# Side-chain swaps in a minibinder against CbiX

The target was CbiX from Planktothrix: MAKHLGELPGCSLVGTATLELAPLPLHQQIQNFAKLSQYWGYSQVQILPLFLSSGVHVNTDLPEEISIAQAQIGSEIKLNLLPYFGSKVNRLAPLISTKMATVEIDNWILIAHGSRHLEGNQPIEQLAAQIGAIPAYWSVTPNLETQIQVLIASGVNRIGIIPYFMFSGGISDAIAQSIKQFSEQFPTVKFDLISPLEIDENLVNLIRDLLL

The starting binder was: MSESEKKIFKLKKVLKKALESDDEELRGAALAFLLIIEKIENGDFDLIFYTKEKNPKKVLEKLEEIAKEV

In silico complex, binder last:
């Protein structure tokens, strides 16, 4: 009768979880998926954090929750924490540079969430350098306003802005509103807000990584 | 439609066609990837859990064959 359970394809192959506001603690969400995967005959679970930058969640919260889950499920199924999605800067830089090349702008700001842990910002610094942009951060210094004012003070009159976020929403909307306000404050400066990543290209790369 | 949008559109067609396959492992992989795409498009999670395909090269070969037909 294992054949009926074998006819529920996909339920043990992929799962999702949220870090906050979930009905169950994260380690319980992991345990539930791991137990189903073990029942289907798998011995390993891959855990991919869907973040563009690292921080407390990636460096502390996830490893701690995974350690709890691993201890509770035993050693017969192994939980593997993968590098977070944005850690692969070399794949992202060409995509962003291609979008930047569609406009004639010499001065660019890459705006990311930012981390209080400086090591979490190094991939963003590296990406910015590779694409010819200066970095700015939402949650730490230097922020967007600071970097805009630096460029304006140096005589720049056209600034491109690249939001480095996985999803549209609250912060990306707030960035767009801030840019509208800066345009009113500095009417001789043109601001161009572009998206560096289309969800479709990230989805293709994610699917490829999961298959291999 | 952008080139990226065309790639995702075609990928979804390939995966939906793969759901009609007699191959249980191919159907399972197709369902998993469609779920991932939908969750990412909706911005509805922080983590993906998955098991690696037992024979990922064979799954990729079959998906490529379907892609030639769609």
């Amino acid at each position: 009768m294992a054949k009926h359970l074998g006819e529920l394809p996909g339920c043990s192959l992929v799962g999702t979880a949220t870090l906050e506001l979930a009905p169950l603690p994260l380690h319980q969400q992991i345990q539930n998926f791991a137990k189903l995967s073990q029942y289907w005959g798998y011995s390993q679970v891959q855990i991919l954090p869907l973040f563009l930058s690292s921080g407390v969640h990636v460096n502390t919260d996830l490893p701690e929750e995974i350690s709890i889950a691993q201890a509770q499920i035993g050693s017969e199924i192994k939980l593997n924490l993968l590098p977070y999605f944005g850690s692969k800067v070399n794949r992202l830089a060409p995509l962003i540079s291609t979008k930047m090349a569609t406009v004639e702008i010499d001065n660019w700001i890459l705006i990311a969430h930012g981390s209080r842990h400086l090591e979490g910002n190094q991939p963003i610094e590296q990406l910015a350098a590779q694409i010819g942009a200066i970095p700015a951060y939402w949650s730490v210094t230097p922020n967007l306003e600071t970097q805009i004012q630096v460029l304006i003070a140096s005589g720049v009159n056209r600034i491109g802005i690249i939001p480095y976020f996985m999803f549209s929403g609250g912060i990306s909307d707030a960035i767009a509103q801030s840019i509208k306000q800066f345009s009113e404050q500095f009417p001789t400066v043109k601001f161009d807000l572009i998206s560096p990543l289309e969800i479709d290209e990230n989805l293709v790369n994610l699917i490829r990584d999961l298959l291999l | 439609m952008s080139e990226s949008e065309k790639k995702i559109f075609k990928l979804k067609k390939v995966l939906k066609k793969a759901l009609e396959s007699d191959d249980e492992e191919l159907r399972g992989a197709a369902l998993a990837f469609l779920l991932i795409i939908e969750k990412i498009e909706n911005g509805d999670f922080d983590l993906i859990f998955y098991t690696k395909e037992k024979n990922p090269k064979k799954v990729l070969e079959k998906l490529e064959e379907i892609a030639k037909e769609v």

All structures and binding effects described here were computed, not measured.

Variant 1. The binder's strand took two swaps, Ile48 to Asn and Phe49 to Gly. Ile48 had touched target Leu50, while Phe49 lay among target residues including Ala17, Ile30, Phe33 and Ile47. Predicted binding was far weaker than for the starting design. No reliable pose emerged, probably because the strand lost nonpolar bulk and gained flexibility.

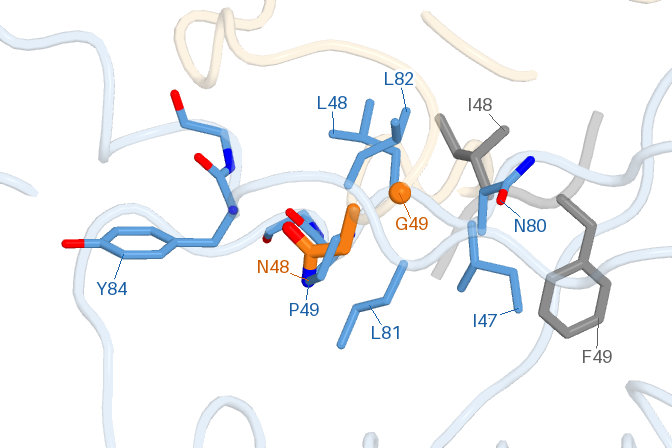
Ile48 to Asn and Phe49 to Gly on the earlier pose, with old side chains gray, new ones orange, and target residues including Ile47, Leu48 and Leu50 blue. In every panel, a dashed line is a polar contact in that particular model; some don't hold up in repeat predictions, and the text doesn't count them.

Variant 2. Glu5 to His changed a first-helix residue near target Asp200, and Phe45 to Leu changed a loop residue touching target Thr16 and Leu50. The variant scored about level with the start, which remained the current lead. His5 made no lasting contact, while Leu45 kept both partners, suggesting that an aromatic ring was optional there.

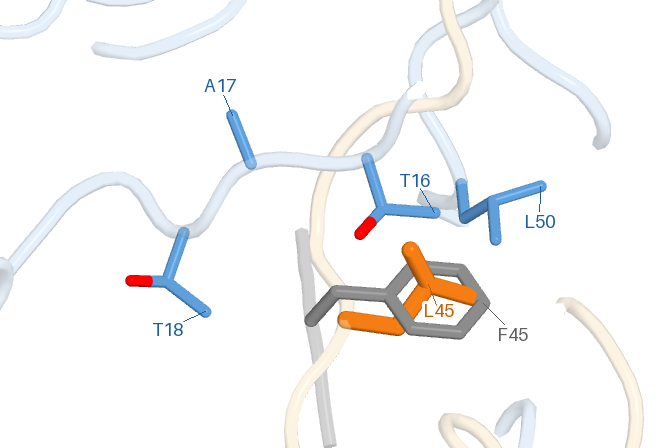
Phe45 to Leu, with target Thr16, Ala17, Thr18 and Leu50.

Variant 3. Leu31 to Tyr and Leu63 to Ala altered the binder's second and third helices, where the leucines had grazed target Pro9 and Leu211, respectively. The pair ranked lower than the current lead and could not be placed with confidence. Such faint original contacts did not explain the loss.

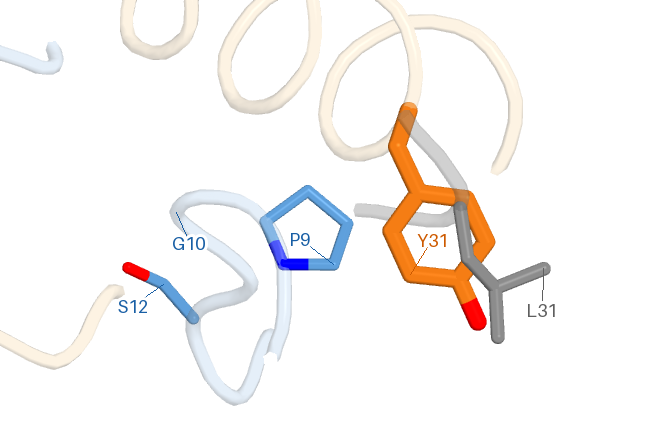
Leu31 to Tyr, with target Pro9, Gly10 and Ser12.

Variant 4. Leu47 to Ile came with Glu53 to Ser. On the binder's strand, Leu47 had contacted target Ala17, Leu19, Leu26, Pro49 and Leu62; loop residue Glu53 had no consistent partner. The predicted effect was strongly positive, making this the current lead. In a shifted pose, Ile47 kept the three leucines and a backbone hydrogen bond to target Ala17, while Ser53 brushed target Leu212. Isoleucine's preference for strands may have helped, but neither swap was tested alone.

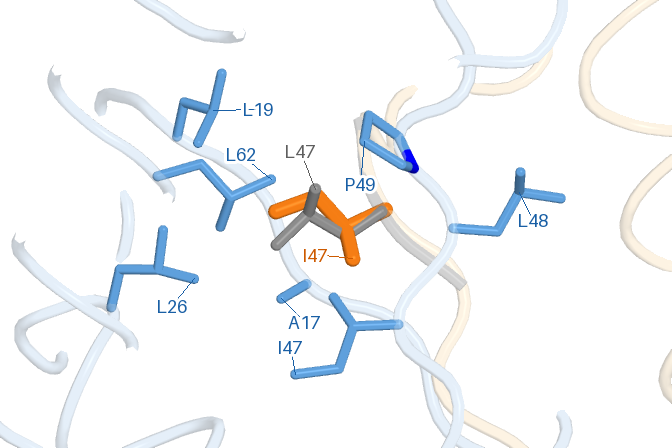
Leu47 to Ile, with target Ala17, Leu19, Leu26 and Leu62.

Variant 5. Ile36 to Arg replaced a second-helix residue resting against target Ile207 and Leu211. This variant scored far below the current lead. The binder moved, and Arg36 hydrogen-bonded to the backbone of target Ile199 instead. A long, charged side chain was probably a poor match for the nonpolar face of the target helix.

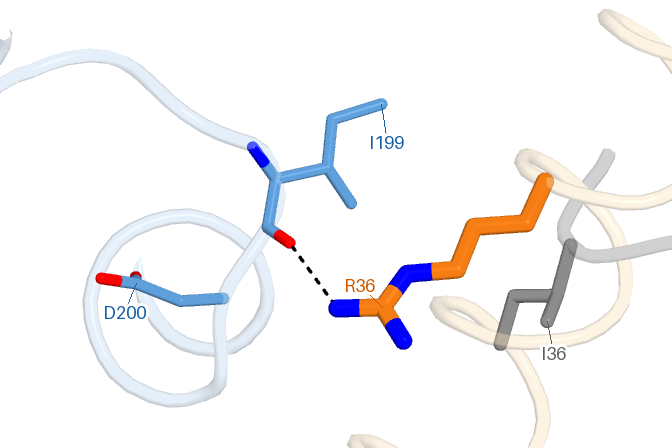
Ile36 to Arg, with the old binder laid onto the new pose beside target Ile199 and Asp200.

Variant 6. Ile48 to Ala shortened a strand side chain that had touched target Val14, Leu48 and Leu50. By the model, the result was less likely to bind than the current lead. Ala48 preserved the backbone pairing but packed only against target Leu50, suggesting that side-chain coverage mattered alongside the hydrogen bonds.

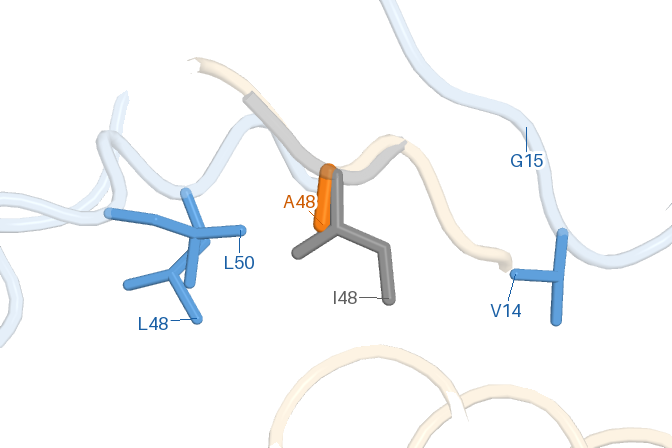
Ile48 to Ala, with target Val14, Leu48 and Leu50.

Variant 7. In the binder's first helix, Ile8 to Tyr enlarged a residue lying against target Ile199. Predicted binding was essentially unchanged, and the swap was not kept. Tyr8 met the same partner, so this site apparently had room for a ring without rewarding it.

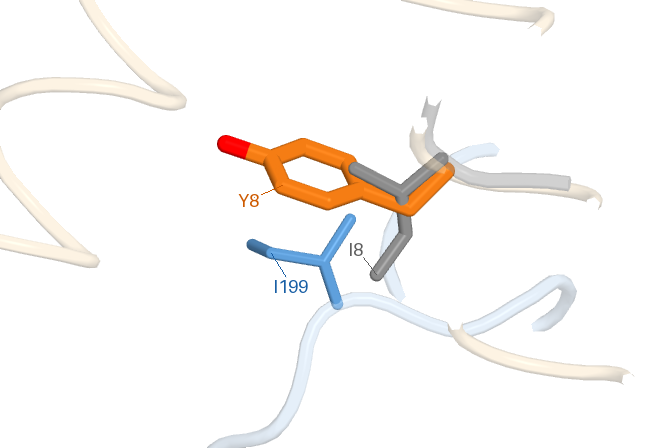
Ile8 to Tyr, with target Ile199.

Variant 8. Asp46 to Asn and Ile47 to Val changed the entrance to the binder's strand. Asp46 had packed against target Thr18, Leu19 and Phe51, and Ile47 against target Leu19, Leu26 and Leu62. The variant ranked far lower than the current lead. Backbone pairing survived, but of those packing contacts only the one to Phe51 remained. Valine may have been too short to reach the leucines, although removing aspartate's charge could also have mattered.

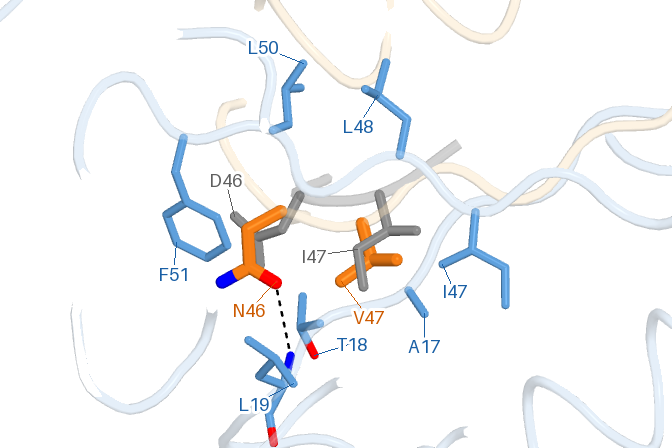
Asp46 to Asn and Ile47 to Val, with target Ala17, Thr18, Leu19 and Phe51.

Variant 9. Asp46 to Glu lengthened the loop residue whose backbone paired with target Ala17 and Leu50, while Phe49 to Asp replaced the ring beside target Ile30, Phe33 and Ile47. The predicted effect was strongly negative, and no dependable pose was found. Burying a carboxylate in that oily pocket would likely be costly, though the two swaps were not separated.

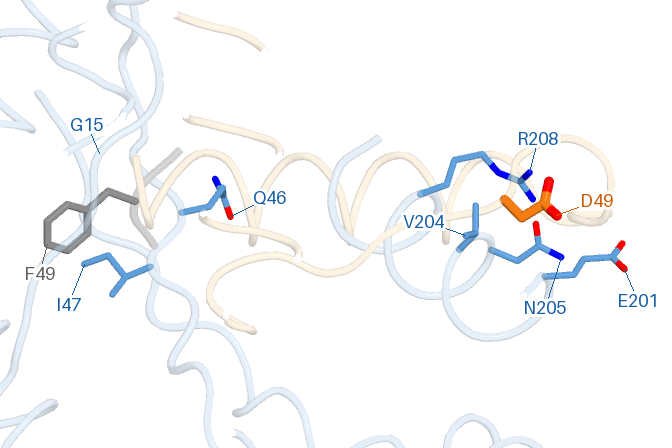
Phe49 to Asp on the earlier pose, with target residues including Gly15, Gln46 and Ile47.

Variant 10. Lys52 to Gln removed a charge from the loop after the binder's strand, where lysine had leaned on target Gln46. It ranked about even with the current lead and was set aside. Gln52 made the same contact, which evidently did not require a positive charge.

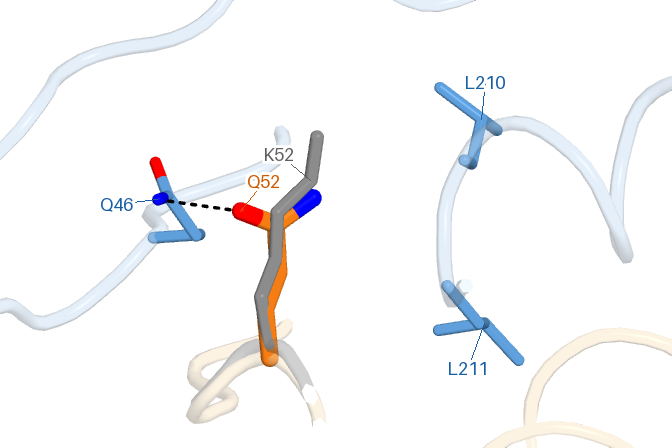
Lys52 to Gln, with target Gln46, Leu210 and Leu211.

Variant 11. Leu31 to Ala trimmed a second-helix residue that touched target Cys11 and Val14 in the current lead. Predicted binding was stronger, and the swap was carried forward. Ala31 only skimmed Val14, while binder Phe45 traded target Thr16 for Phe51 and Met166. A smaller side chain may have let the binder settle more comfortably, and alanine also suits helices.

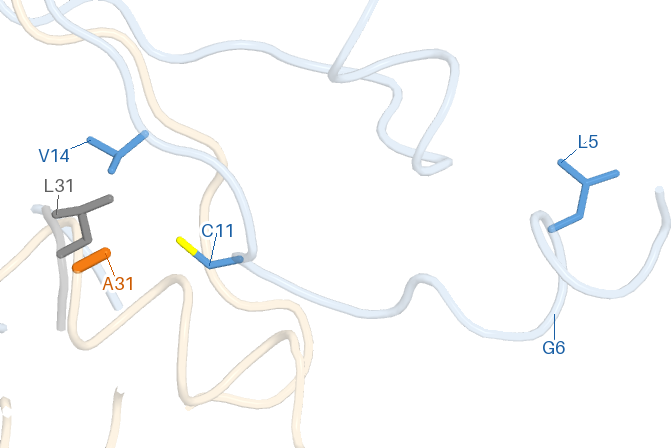
Leu31 to Ala, with target Leu5, Gly6, Cys11 and Val14.

Variant 12. Glu41 to Lys reversed a second-helix charge beside target Ile199. With it, Tyr50 to Glu replaced a strand residue that had contacted target Val14, Gln46, Leu82 and Leu211 and hydrogen-bonded to the backbone of Leu210. The pair scored far below the current lead. The pose changed, Lys41 scarcely reached Ile199, and Glu50 kept only Val14 and the backbone pairing with Gln46. Losing the ring's packing was a plausible cause, but the charge reversal may have contributed.

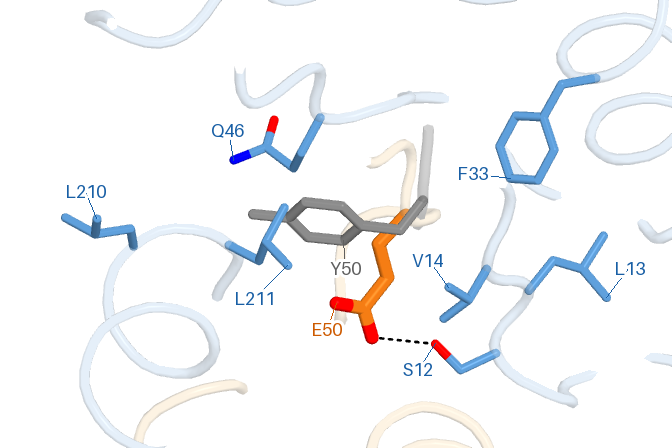
Tyr50 to Glu, with target Val14, Gln46, Leu210 and Leu211.

Variant 13. Ala32 to Gly was combined with Ser53 to Lys. In the binder's second helix, Ala32 had sat against target Val14 and Leu211; Ser53 had lightly touched target Leu211 and Leu212. By the model, this variant was far less likely to bind than the current lead. Gly32 made almost no contact, while Lys53 reached target Ser12 and Leu212. Glycine may have loosened the helix, or lysine may have crowded the interface edge.

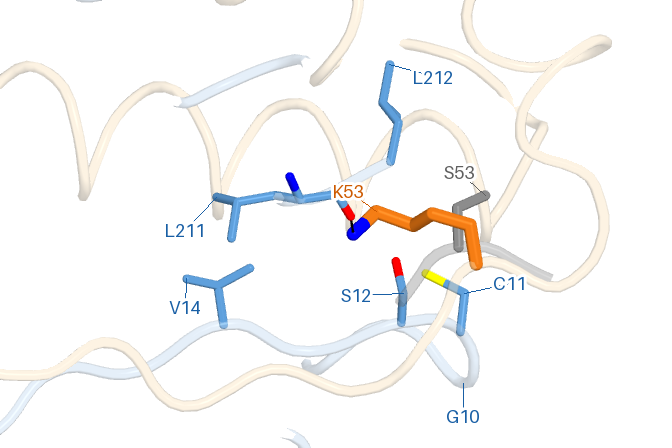
Ser53 to Lys, with target Ser12, Leu211 and Leu212.

Variant 14. Ile40 to Thr altered a second-helix residue nestled among target Phe85, Ile199 and Leu203. Predicted binding became far weaker. Thr40 made only glancing contacts, including those with Ile199 and Leu203, so it was probably too small and polar to fill this hydrophobic site.

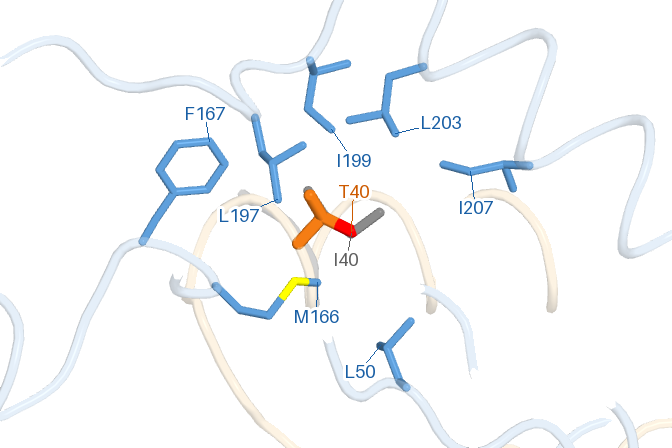
Ile40 to Thr, with target Met166, Phe167, Leu197, Ile199 and Leu203.

Variant 15. Ile8 to Thr accompanied Glu25 to Lys. Binder Ile8 had touched target Ile199 and Asp200, whereas Glu25, in the second helix, had no regular partner. Together they ranked far lower than the current lead. Thr8 retained Ile199, Lys25 grazed target Tyr42, and binder Ile40 and Lys54 lost contacts with target Ile199 and Tyr42, respectively. These modest changes did not clearly account for so large a drop.

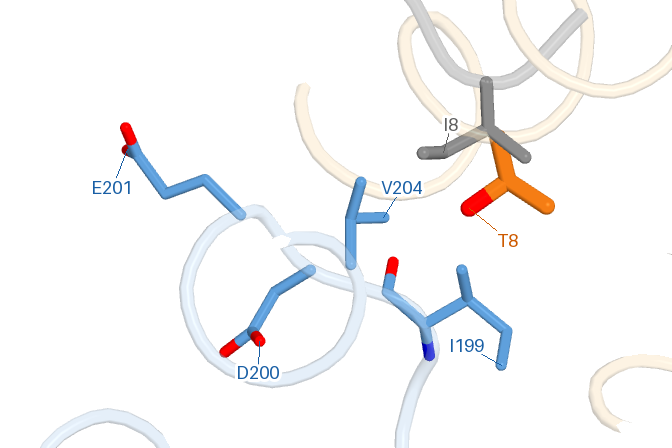
Ile8 to Thr, with target Ile199, Asp200, Glu201 and Val204.

Variant 16. Gly28 to Asn and Val59 to Ile changed the binder's second and third helices. Gly28 had only brushed target Cys11, Ser12 and Leu13, and Val59 had rested on target Leu212. The variant scored above the current lead and replaced it. Asn28 packed against target Leu13 and hydrogen-bonded to its backbone and to target Tyr42, while Ile59 kept Leu212. Binder Arg27 also gained bonds to the backbone of target Gly6 and Cys11. This polar network may explain the gain, though Ile59 could share the credit.

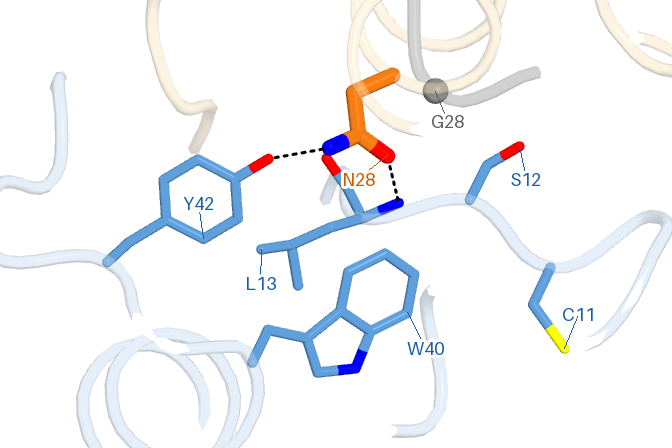
Gly28 to Asn, with target Cys11, Ser12, Leu13 and Tyr42.

Variant 17. Leu35 to Glu put a charge on the binder's second helix where leucine had covered target Val14. Relative to the current lead, the predicted effect was strongly negative. Glu35 found no stable partner, the binder shifted, and its Glu24 lost target Trp40 and Tyr42. A carboxylate was probably a poor substitute for nonpolar packing against valine.

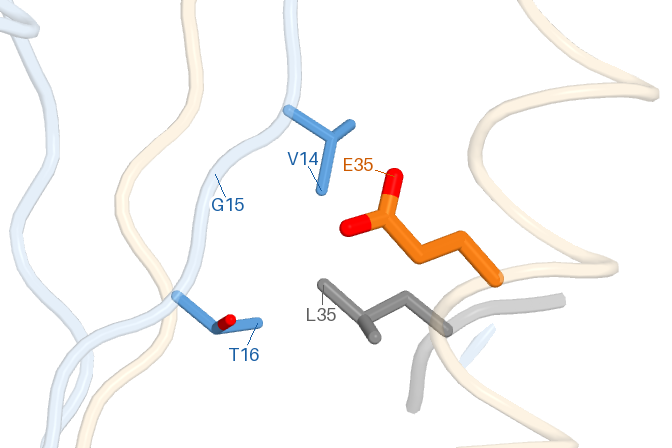
Leu35 to Glu, with target Val14, Gly15 and Thr16.

The best design overall was variant 16, which ranked far higher than the start and had a confidently predicted interface. It carried Leu47 to Ile, Glu53 to Ser, Leu31 to Ala, Gly28 to Asn and Val59 to Ile.

Its sequence was: MSESEKKIFKLKKVLKKALESDDEELRNAAAAFLLIIEKIENGDFDIIFYTKSKNPKKILEKLEEIAKEV

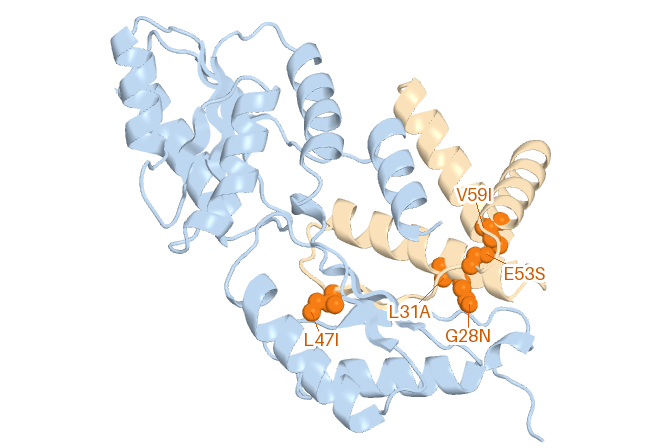
The final complex, with the target pale blue, the binder pale orange, and side chains that differ from the start as orange spheres.

The predictions favored a binder strand that paired with the CbiX backbone and covered the neighboring surface with substantial hydrophobic side chains. Binder Ile47 reached a cluster of target leucines, Ile48 covered target Leu50, and the rings of Phe49 and Tyr50 packed against target Phe33 and Leu82, respectively. Of these four binder positions, only 48 was tested alone.

On the binder's second helix, the predictions favored nonpolar Leu35, Ile36 and Ile40, facing target Val14 and the stretch from Ile199 to Leu211, along with a small residue at position 31. They also favored a hydrogen-bonding Asn28 in combination with Ile59. Binder positions 8, 45 and 52 tolerated Tyr, Leu and Gln, respectively, without gain. The clearest things to avoid were charge at binder positions 35 and 36 and smaller side chains at 40 and 48; the paired swaps also cautioned against shortening Ile47, removing either strand ring, or placing glycine at position 32.